# Substitutions in a minibinder against a deazaflavin-dependent oxidoreductase

The target was a nitroreductase family deazaflavin-dependent oxidoreductase from Microbacteriaceae, possibly one domain of a larger protein. The site comprised its N-terminal helical stretch, neighboring loops and strands, and a later helix.

Target sequence: MPMGRIKRGWLAFIKGGLNRATAASARSGVGPFALIRTTGRKSGRTFETPLVLAPVAGGFVCELTYGDGVNWYRNLVAAARRGDDGPIGFVEHRGREHPIDRIVPVPPEAGLAAFGGVRALILRALRRREFRFLHVVGGPDPRAVRGLPPL

Starting 71-residue binder: MTEKQFEKFKKRLKKYPKFHKKLKEIYKRNGTEKEYAELMLDVADDPDLLFAIVDFMEYPDAFLDDDDFDF

Structure prediction before any mutation:
């Protein structure tokens, strides 16, 4: 449902400010955000979604706060199913672009271990169980990476 | 985003008045990428704020049945 007119300015400030802040974090390497770029499965347009990622050998681990129905994830899965040549999406992390060629489920304990520290404690307290591994083109096969499933 | 979801997020931001104030000041003066990135150090140091922002930014995407979500 549309927002009321009184709140339009406040929403513009929050969306604009948070979008700029999370993108600045991803591009500069300062702070905790990355961006994932996906191709819209219906429109063919490029979309950017801010994420918190855990870097691991061969790629990144992410957490799906609302499960596998989120659009950025569905866009990656659709790209993988199409089987086109090239990456299924891209991660911008600490100012570097990483082409992604696969996304696979990760057991909850391996996902928590990838985040580690206080982040893992918070995710466990929030009962988060939906983790995915994003494989960077040219990275090692997860079979060789402790705790990650084979591709 | 529904009006109810927006009001819930506003209420959560009131628990983080330093972050909210800094974000608003940077936004109003059309601040630099450096200023925005430095603000995110405050977020990195506060896991409750970090996951509140993640929740806010992922929530609208999770419930739209289309591929062109713009936060």
């Amino acid at each position: 449902m549309p927002m009321g007119r009184i709140k339009r300015g406040w929403l513009a400030f929050i969306k604009g400010g948070l979008n700029r802040a999370t993108a600045a974090s991803a591009r500069s390497g300062v702070g905790p955000f990355a961006l994932i770029r996906t191709t819209g499965r219906k429109s063919g347009r490029t979309f950017e979604t801010p994420l918190v990622l855990a870097p691991v050998a061969g790629g990144f681990v992410c957490e799906l706060t609302y499960g596998d129905g989120v659009n950025w994830y569905r866009n990656l899965v659709a790209a993988a199913r199409r089987g086109d040549d090239g990456p299924i999406g891209f991660v911008e992390h600490r100012g570097r672009e990483h082409p992604i060629d696969r996304i696979v489920p990760v057991p909850p304990e391996a996902g928590l271990a990838a985040f580690g520290g206080v982040r893992a404690l918070i995710l466990r307290a929030l009962r988060r169980r939906e983790f995915r591994f994003l494989h960077v083109v040219g990275g090692p096969d997860p079979r060789a990476v402790r705790g990650l499933p084979p591709l | 985003m529904t009006e109810k979801q927006f009001e819930k997020f506003k209420k959560r931001l009131k628990k983080y008045p330093k972050f909210h104030k800094k974000l608003k000041e940077i936004y109003k003066r059309n601040g630099t990428e450096k200023e925005y990135a430095e603000l995110m150090l405050d977020v990195a140091d506060d896991p409750d704020l970090l996951f509140a922002i993640v929740d806010f930014m992922e929530y609208p995407d999770a419930f739209l049945d289309d591929d062109d979500f713009d936060f």

All structures and changes in binding described here were computed, not measured. Each round was compared with the incumbent, the best design up to then.

## Round 1: E to Y at position 7, K to M at position 10

Predicted affinity fell sharply, and no reliable pose emerged. In the binder's first helix, E7 had formed a salt bridge with target K7, while K10 had lain against target W10. Tyrosine lacks the charge for that bridge, a possible cause. The starting design remained the incumbent.

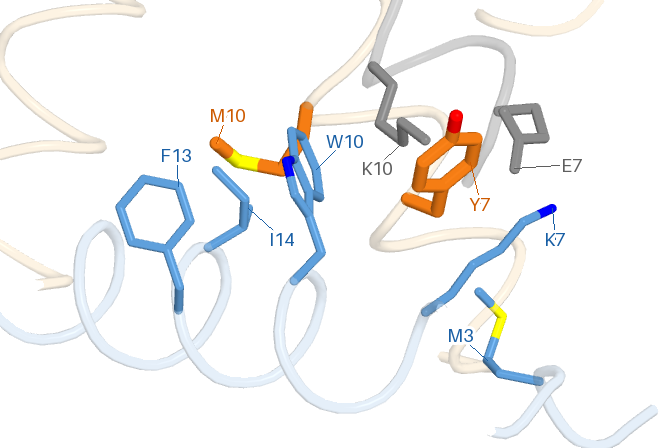
K to M at position 10 and E to Y at position 7, overlaid on the earlier pose, with old side chains gray, new ones orange and target residues, including K7 and W10, blue. Here and below, any dashes link polar atoms that lie close in one sampled model; a bond that most other predictions lack is treated as absent in the text.

## Round 2: K to D at position 10, E to D at position 58

The calculation disfavored this pair, and it was dropped. Binder D10 still touched target W10. In helix 4, binder E58 had hydrogen-bonded to target T65 and contacted Y66 and V70; aspartate kept only Y66, probably for lack of reach.

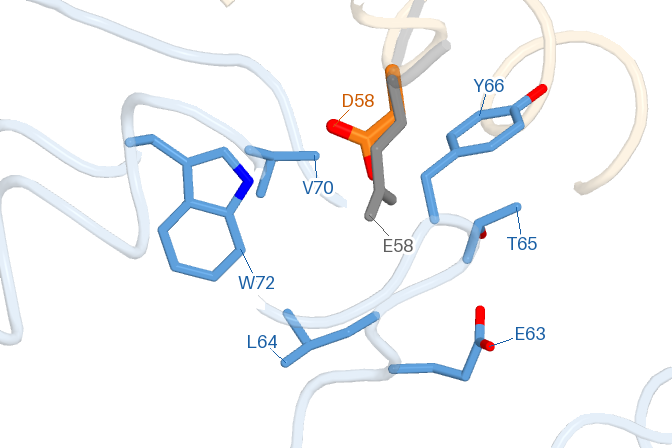
E to D at position 58, near target T65, Y66 and V70.

## Round 3: L to I at position 50, F to L at position 71

These substitutions were predicted to be severely damaging and were discarded. Binder L50, in helix 4, had rested on target P32, F33 and V52; terminal F71 had touched target N19, its backbone bonding to K15. Both replacements stayed hydrophobic, so shape may have mattered, though no dependable pose was available to check.

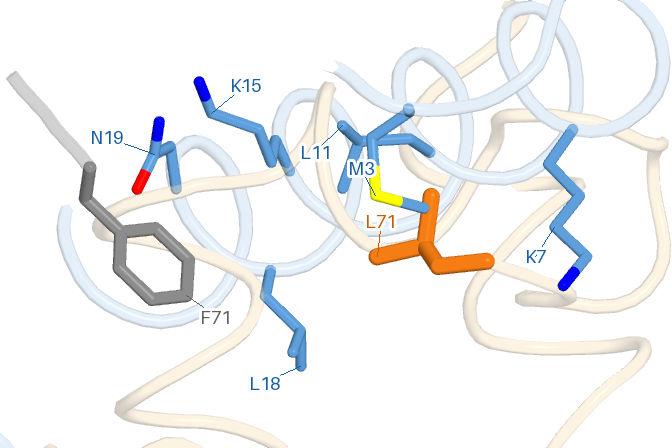
F to L at position 71, overlaid on the earlier pose near target K15 and N19.

## Round 4: M to W at position 57, D to Y at position 61

Predicted affinity dropped steeply, the pose became uncertain, and the incumbent stood. In helix 4, binder M57 had fitted against target L18 and P50, and D61 had hydrogen-bonded to the backbone of target N71 and W72. The aromatic replacements may have been too bulky.

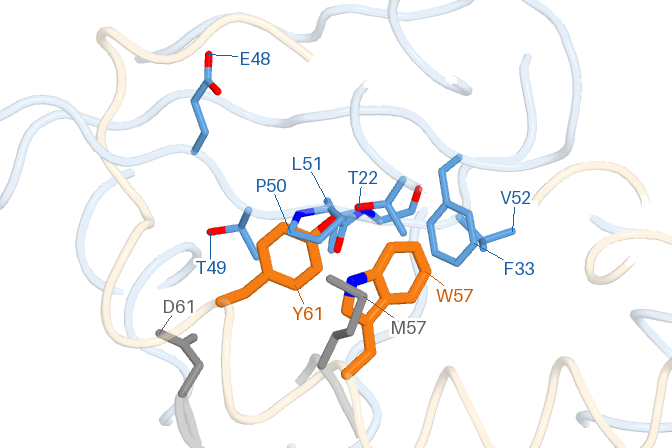
M to W at position 57 and D to Y at position 61, overlaid on the earlier pose near target T49 and P50.

## Round 5: E to Q at position 33, Y to F at position 36

Strongly disfavored by the calculation, this variant had no trustworthy pose and was set aside. In helix 3, binder E33 had paired with target R27, and Y36 had covered target G17, R20 and A21. Losing the charge, the hydroxyl or both could have been responsible.

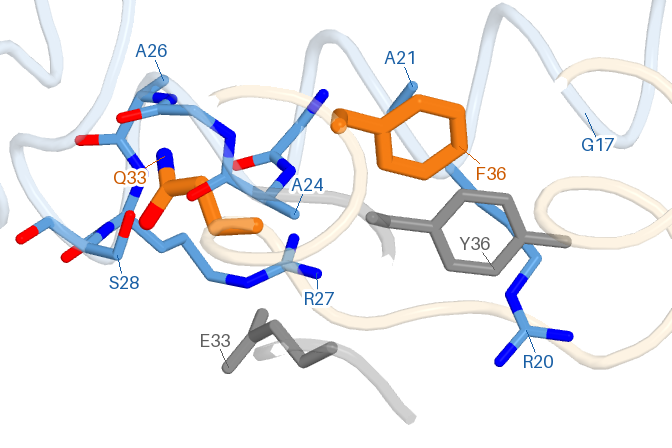
E to Q at position 33 and Y to F at position 36, overlaid on the earlier pose near target R20 and R27.

## Round 6: F to R at position 6, A to P at position 37

The pair was predicted to be very damaging, gave no credible pose, and was not kept. Binder F6 had nestled against target W10 and L11, an oily surface ill suited to a charge. Binder A37 had faced target A24 and V30, and proline there may have distorted helix 3.

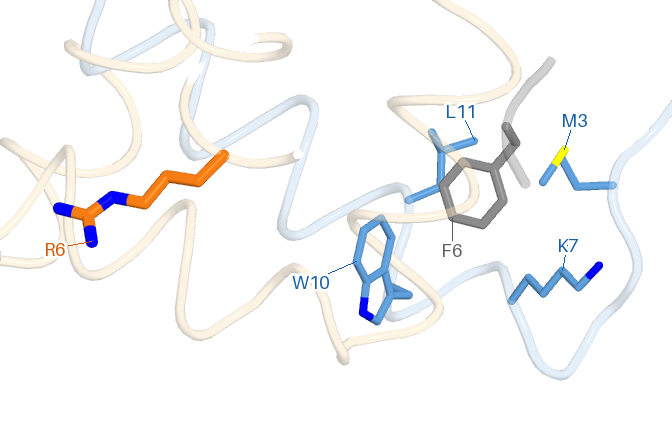
F to R at position 6, overlaid on the earlier pose near target W10 and L11.

## Round 7: T to S at position 2, P to M at position 60

Predicted affinity rose, making this the incumbent. Binder T2 had only grazed target M1, and serine made no lasting contact. In helix 4, binder P60 had lacked a steady partner, whereas methionine reached target K15. That packing, or a more regular helix without proline, plausibly helped.

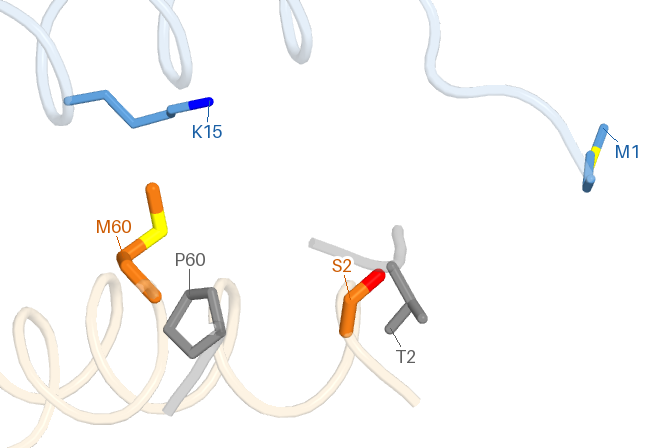
P to M at position 60 and T to S at position 2, with target K15 and M1.

## Round 8: L to K at position 41, D to G at position 42

Both were carried forward, as the pair was predicted to be advantageous. In helix 3, binder K41 met target V30 as leucine had, and position 42 had no steady contact before or after. Helix 1 gained packing on target W10 and lost some on I14 and L18, but the contacts did not clearly explain the gain.

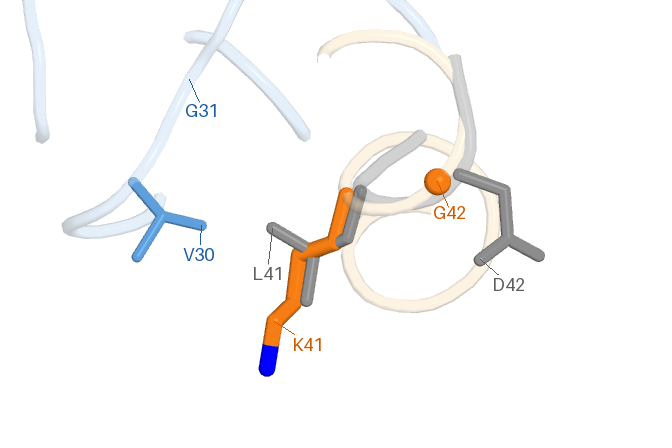
L to K at position 41 and D to G at position 42, beside target V30 and G31.

## Round 9: Y to F at position 27, D to E at position 48

These were predicted to be tolerated, without displacing the incumbent. In helix 2, binder F27 kept tyrosine's contacts with target F13, G16 and G17 but lost R20, suggesting that the ring mattered more than the hydroxyl. Either acid at binder position 48 merely brushed target I122.

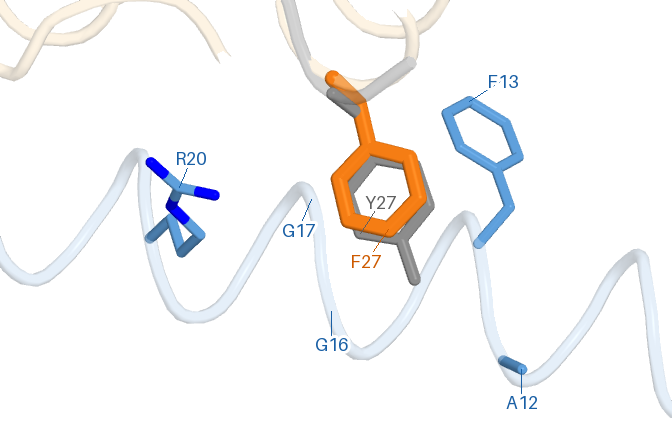
Y to F at position 27, near target F13, G16, G17 and R20.

## Round 10: A to F at position 52, E to Q at position 58

The calculation favored this variant, which became the incumbent. Binder position 52, in helix 4, made no steady contact either way. Binder E58 had sat near the like-charged target E63. Glutamine removed that charge and traded hydrogen bonds with target T65 for bonds to W72 and the P50 backbone. Unlike aspartate in round 2, it kept glutamate's length, so reach without charge was a plausible, though not isolated, explanation.

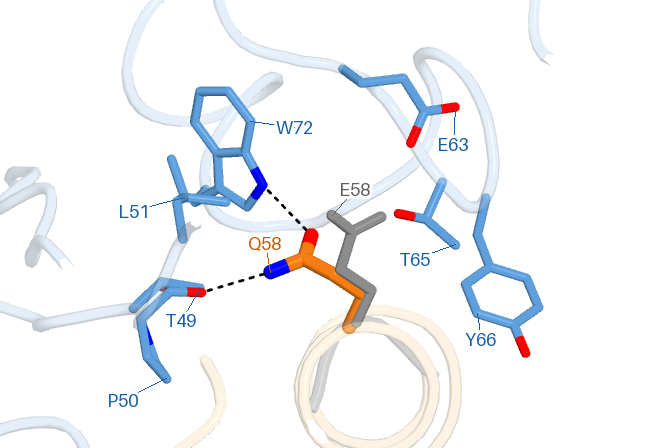
E to Q at position 58, among target P50, E63, T65 and W72.

## Round 11: K to Q at position 41, D to G at position 66

Predicted affinity held level, and neither was adopted. Binder Q41 touched target V30, like leucine and lysine before it, suggesting a permissive position. In the binder's tail, D66 had no steady partner, and glycine only skimmed target R45, F47 and N71.

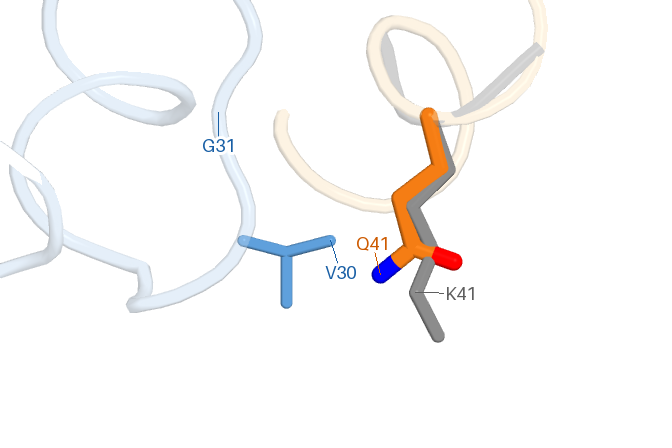
K to Q at position 41, beside target V30 and G31.

## Round 12: Y to L at position 36, M to Y at position 40

A large fall in predicted affinity left the incumbent in place. Binder L36 still met target R20 and A21. Binder Y40 kept methionine's contacts with target A21, S25 and F33 and added a hydrogen bond to T22. The contacts did not account for the loss, though a rigid ring may have fitted poorly at position 40.

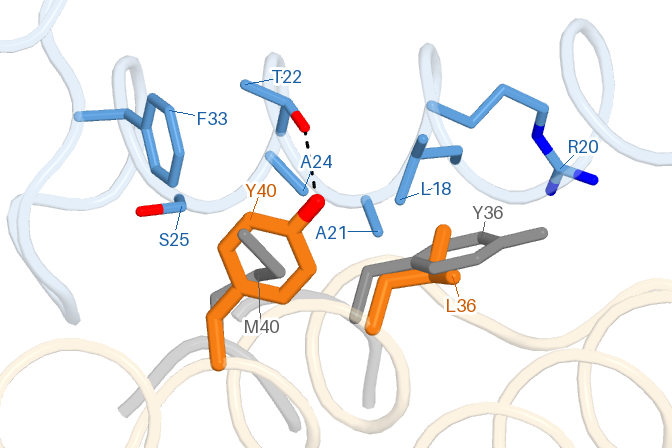
M to Y at position 40 and Y to L at position 36, near target R20, A21, T22 and F33.

## Round 13: E to Q at position 3, D to N at position 67

The pair was predicted to be neutral and was not retained. In helix 1, binder Q3 gave up glutamate's salt bridge with target K7, which therefore seemed dispensable. Binder position 67, in the tail, lacked steady contacts in both forms.

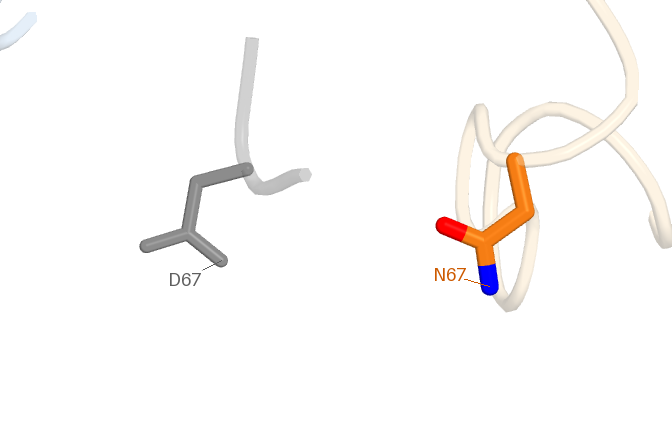
D to N at position 67, with the old binder overlaid on the new pose and no target residue near enough to draw.

## Round 14: L to R at position 23, I to A at position 53

Predicted affinity fell heavily, and the incumbent stayed. In helix 2, binder L23 had packed against target F13, G17 and L18; arginine touched I14 and G17 instead. In helix 4, binder A53 kept target F33 but lost isoleucine's contact with L18. Binder F19 also left target L18, so disruption of this hydrophobic cluster was the likely cause.

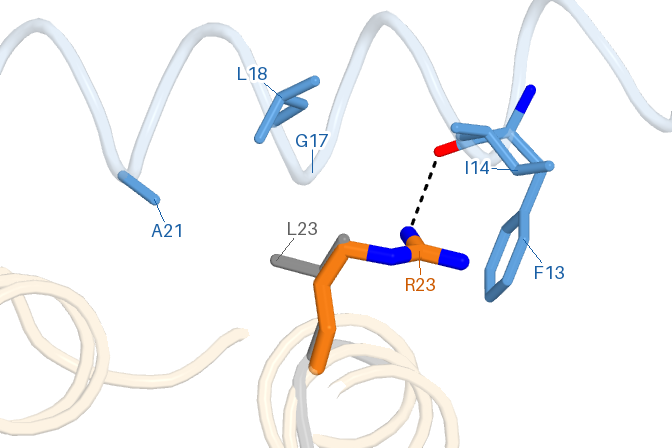
L to R at position 23, near target F13, I14, G17 and L18.

## Round 15: D to E at position 61, A to K at position 62

Both together were predicted to be tolerated, so the incumbent was unchanged. In helix 4, binder E61 kept a hydrogen bond to the target W72 backbone but lost those to T49 and N71. Binder K62 added target Y66 to alanine's contact with V70, perhaps compensating.

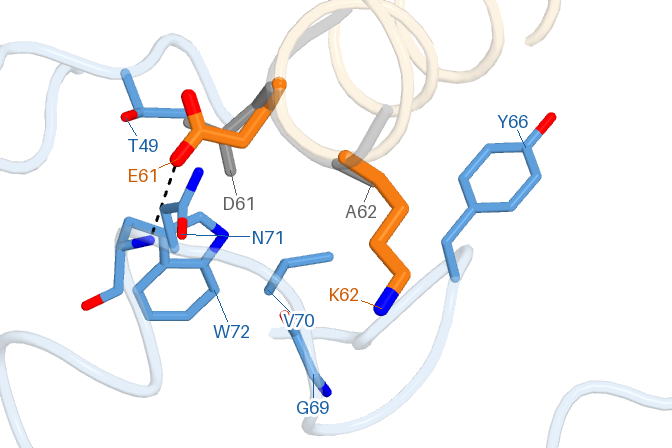
D to E at position 61 and A to K at position 62, near target T49, Y66, V70 and W72.

## Round 16: F to L at position 9, Y to W at position 36

The calculation disfavored the pair, which was dropped. Binder position 9, in helix 1, was only marginally in contact before and after. Binder W36 added target G17 to R20 and A21, while binder L50 lost target R119. Every variant replacing Y36 had fared worse, hinting that tyrosine fitted best, but each carried a second substitution.

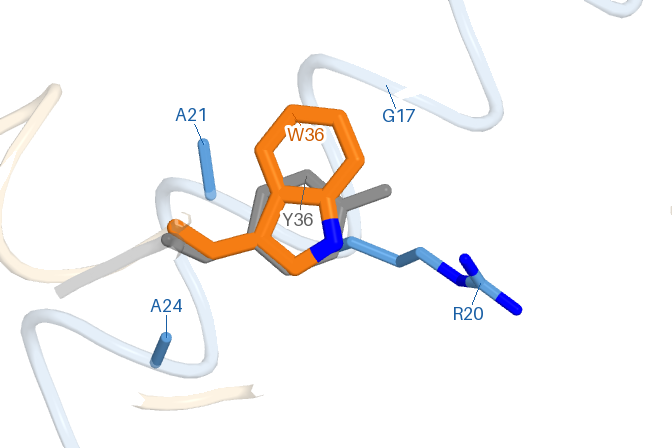
Y to W at position 36, near target G17, R20, A21 and A24.

## The final design and what the target wants

The best design came from round 10 and also carried the substitutions of rounds 7 and 8. It had a confidently modelled interface and far higher predicted affinity than the start.

Final binder: MSEKQFEKFKKRLKKYPKFHKKLKEIYKRNGTEKEYAELMKGVADDPDLLFFIVDFMQYMDAFLDDDDFDF

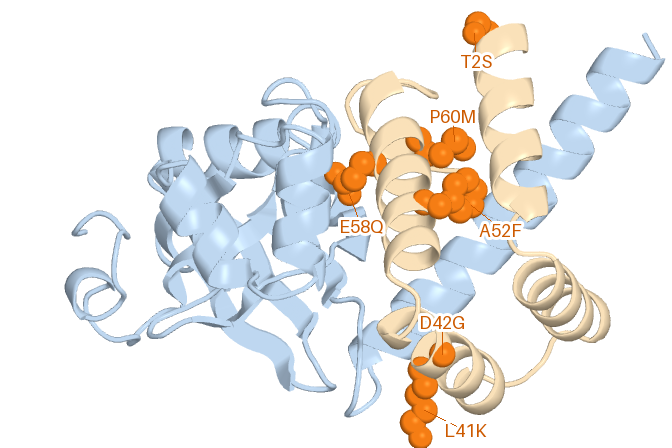
The final complex, with the target pale blue, the binder pale orange and side chains differing from the start as orange spheres.

The predictions favored a largely hydrophobic interface. Binder F6 covered target W10 and L11; binder L23, I53 and M57 gathered around target L18; and binder M40 and L50 met target F33. They also favored an aromatic ring at binder position 27, retention of Y36 and of E33 opposite target R27, methionine at 60, an acid at 61, and a long, neutral hydrogen-bonding side chain at 58. Binder positions 3, 41, 48, 66 and 67 appeared forgiving.

The calculations argued against charges or shortened side chains in the hydrophobic patches, bulky rings at binder positions 40, 57 and 61, and proline within helix 3. Because substitutions always came in pairs, each single-position preference remained an inference.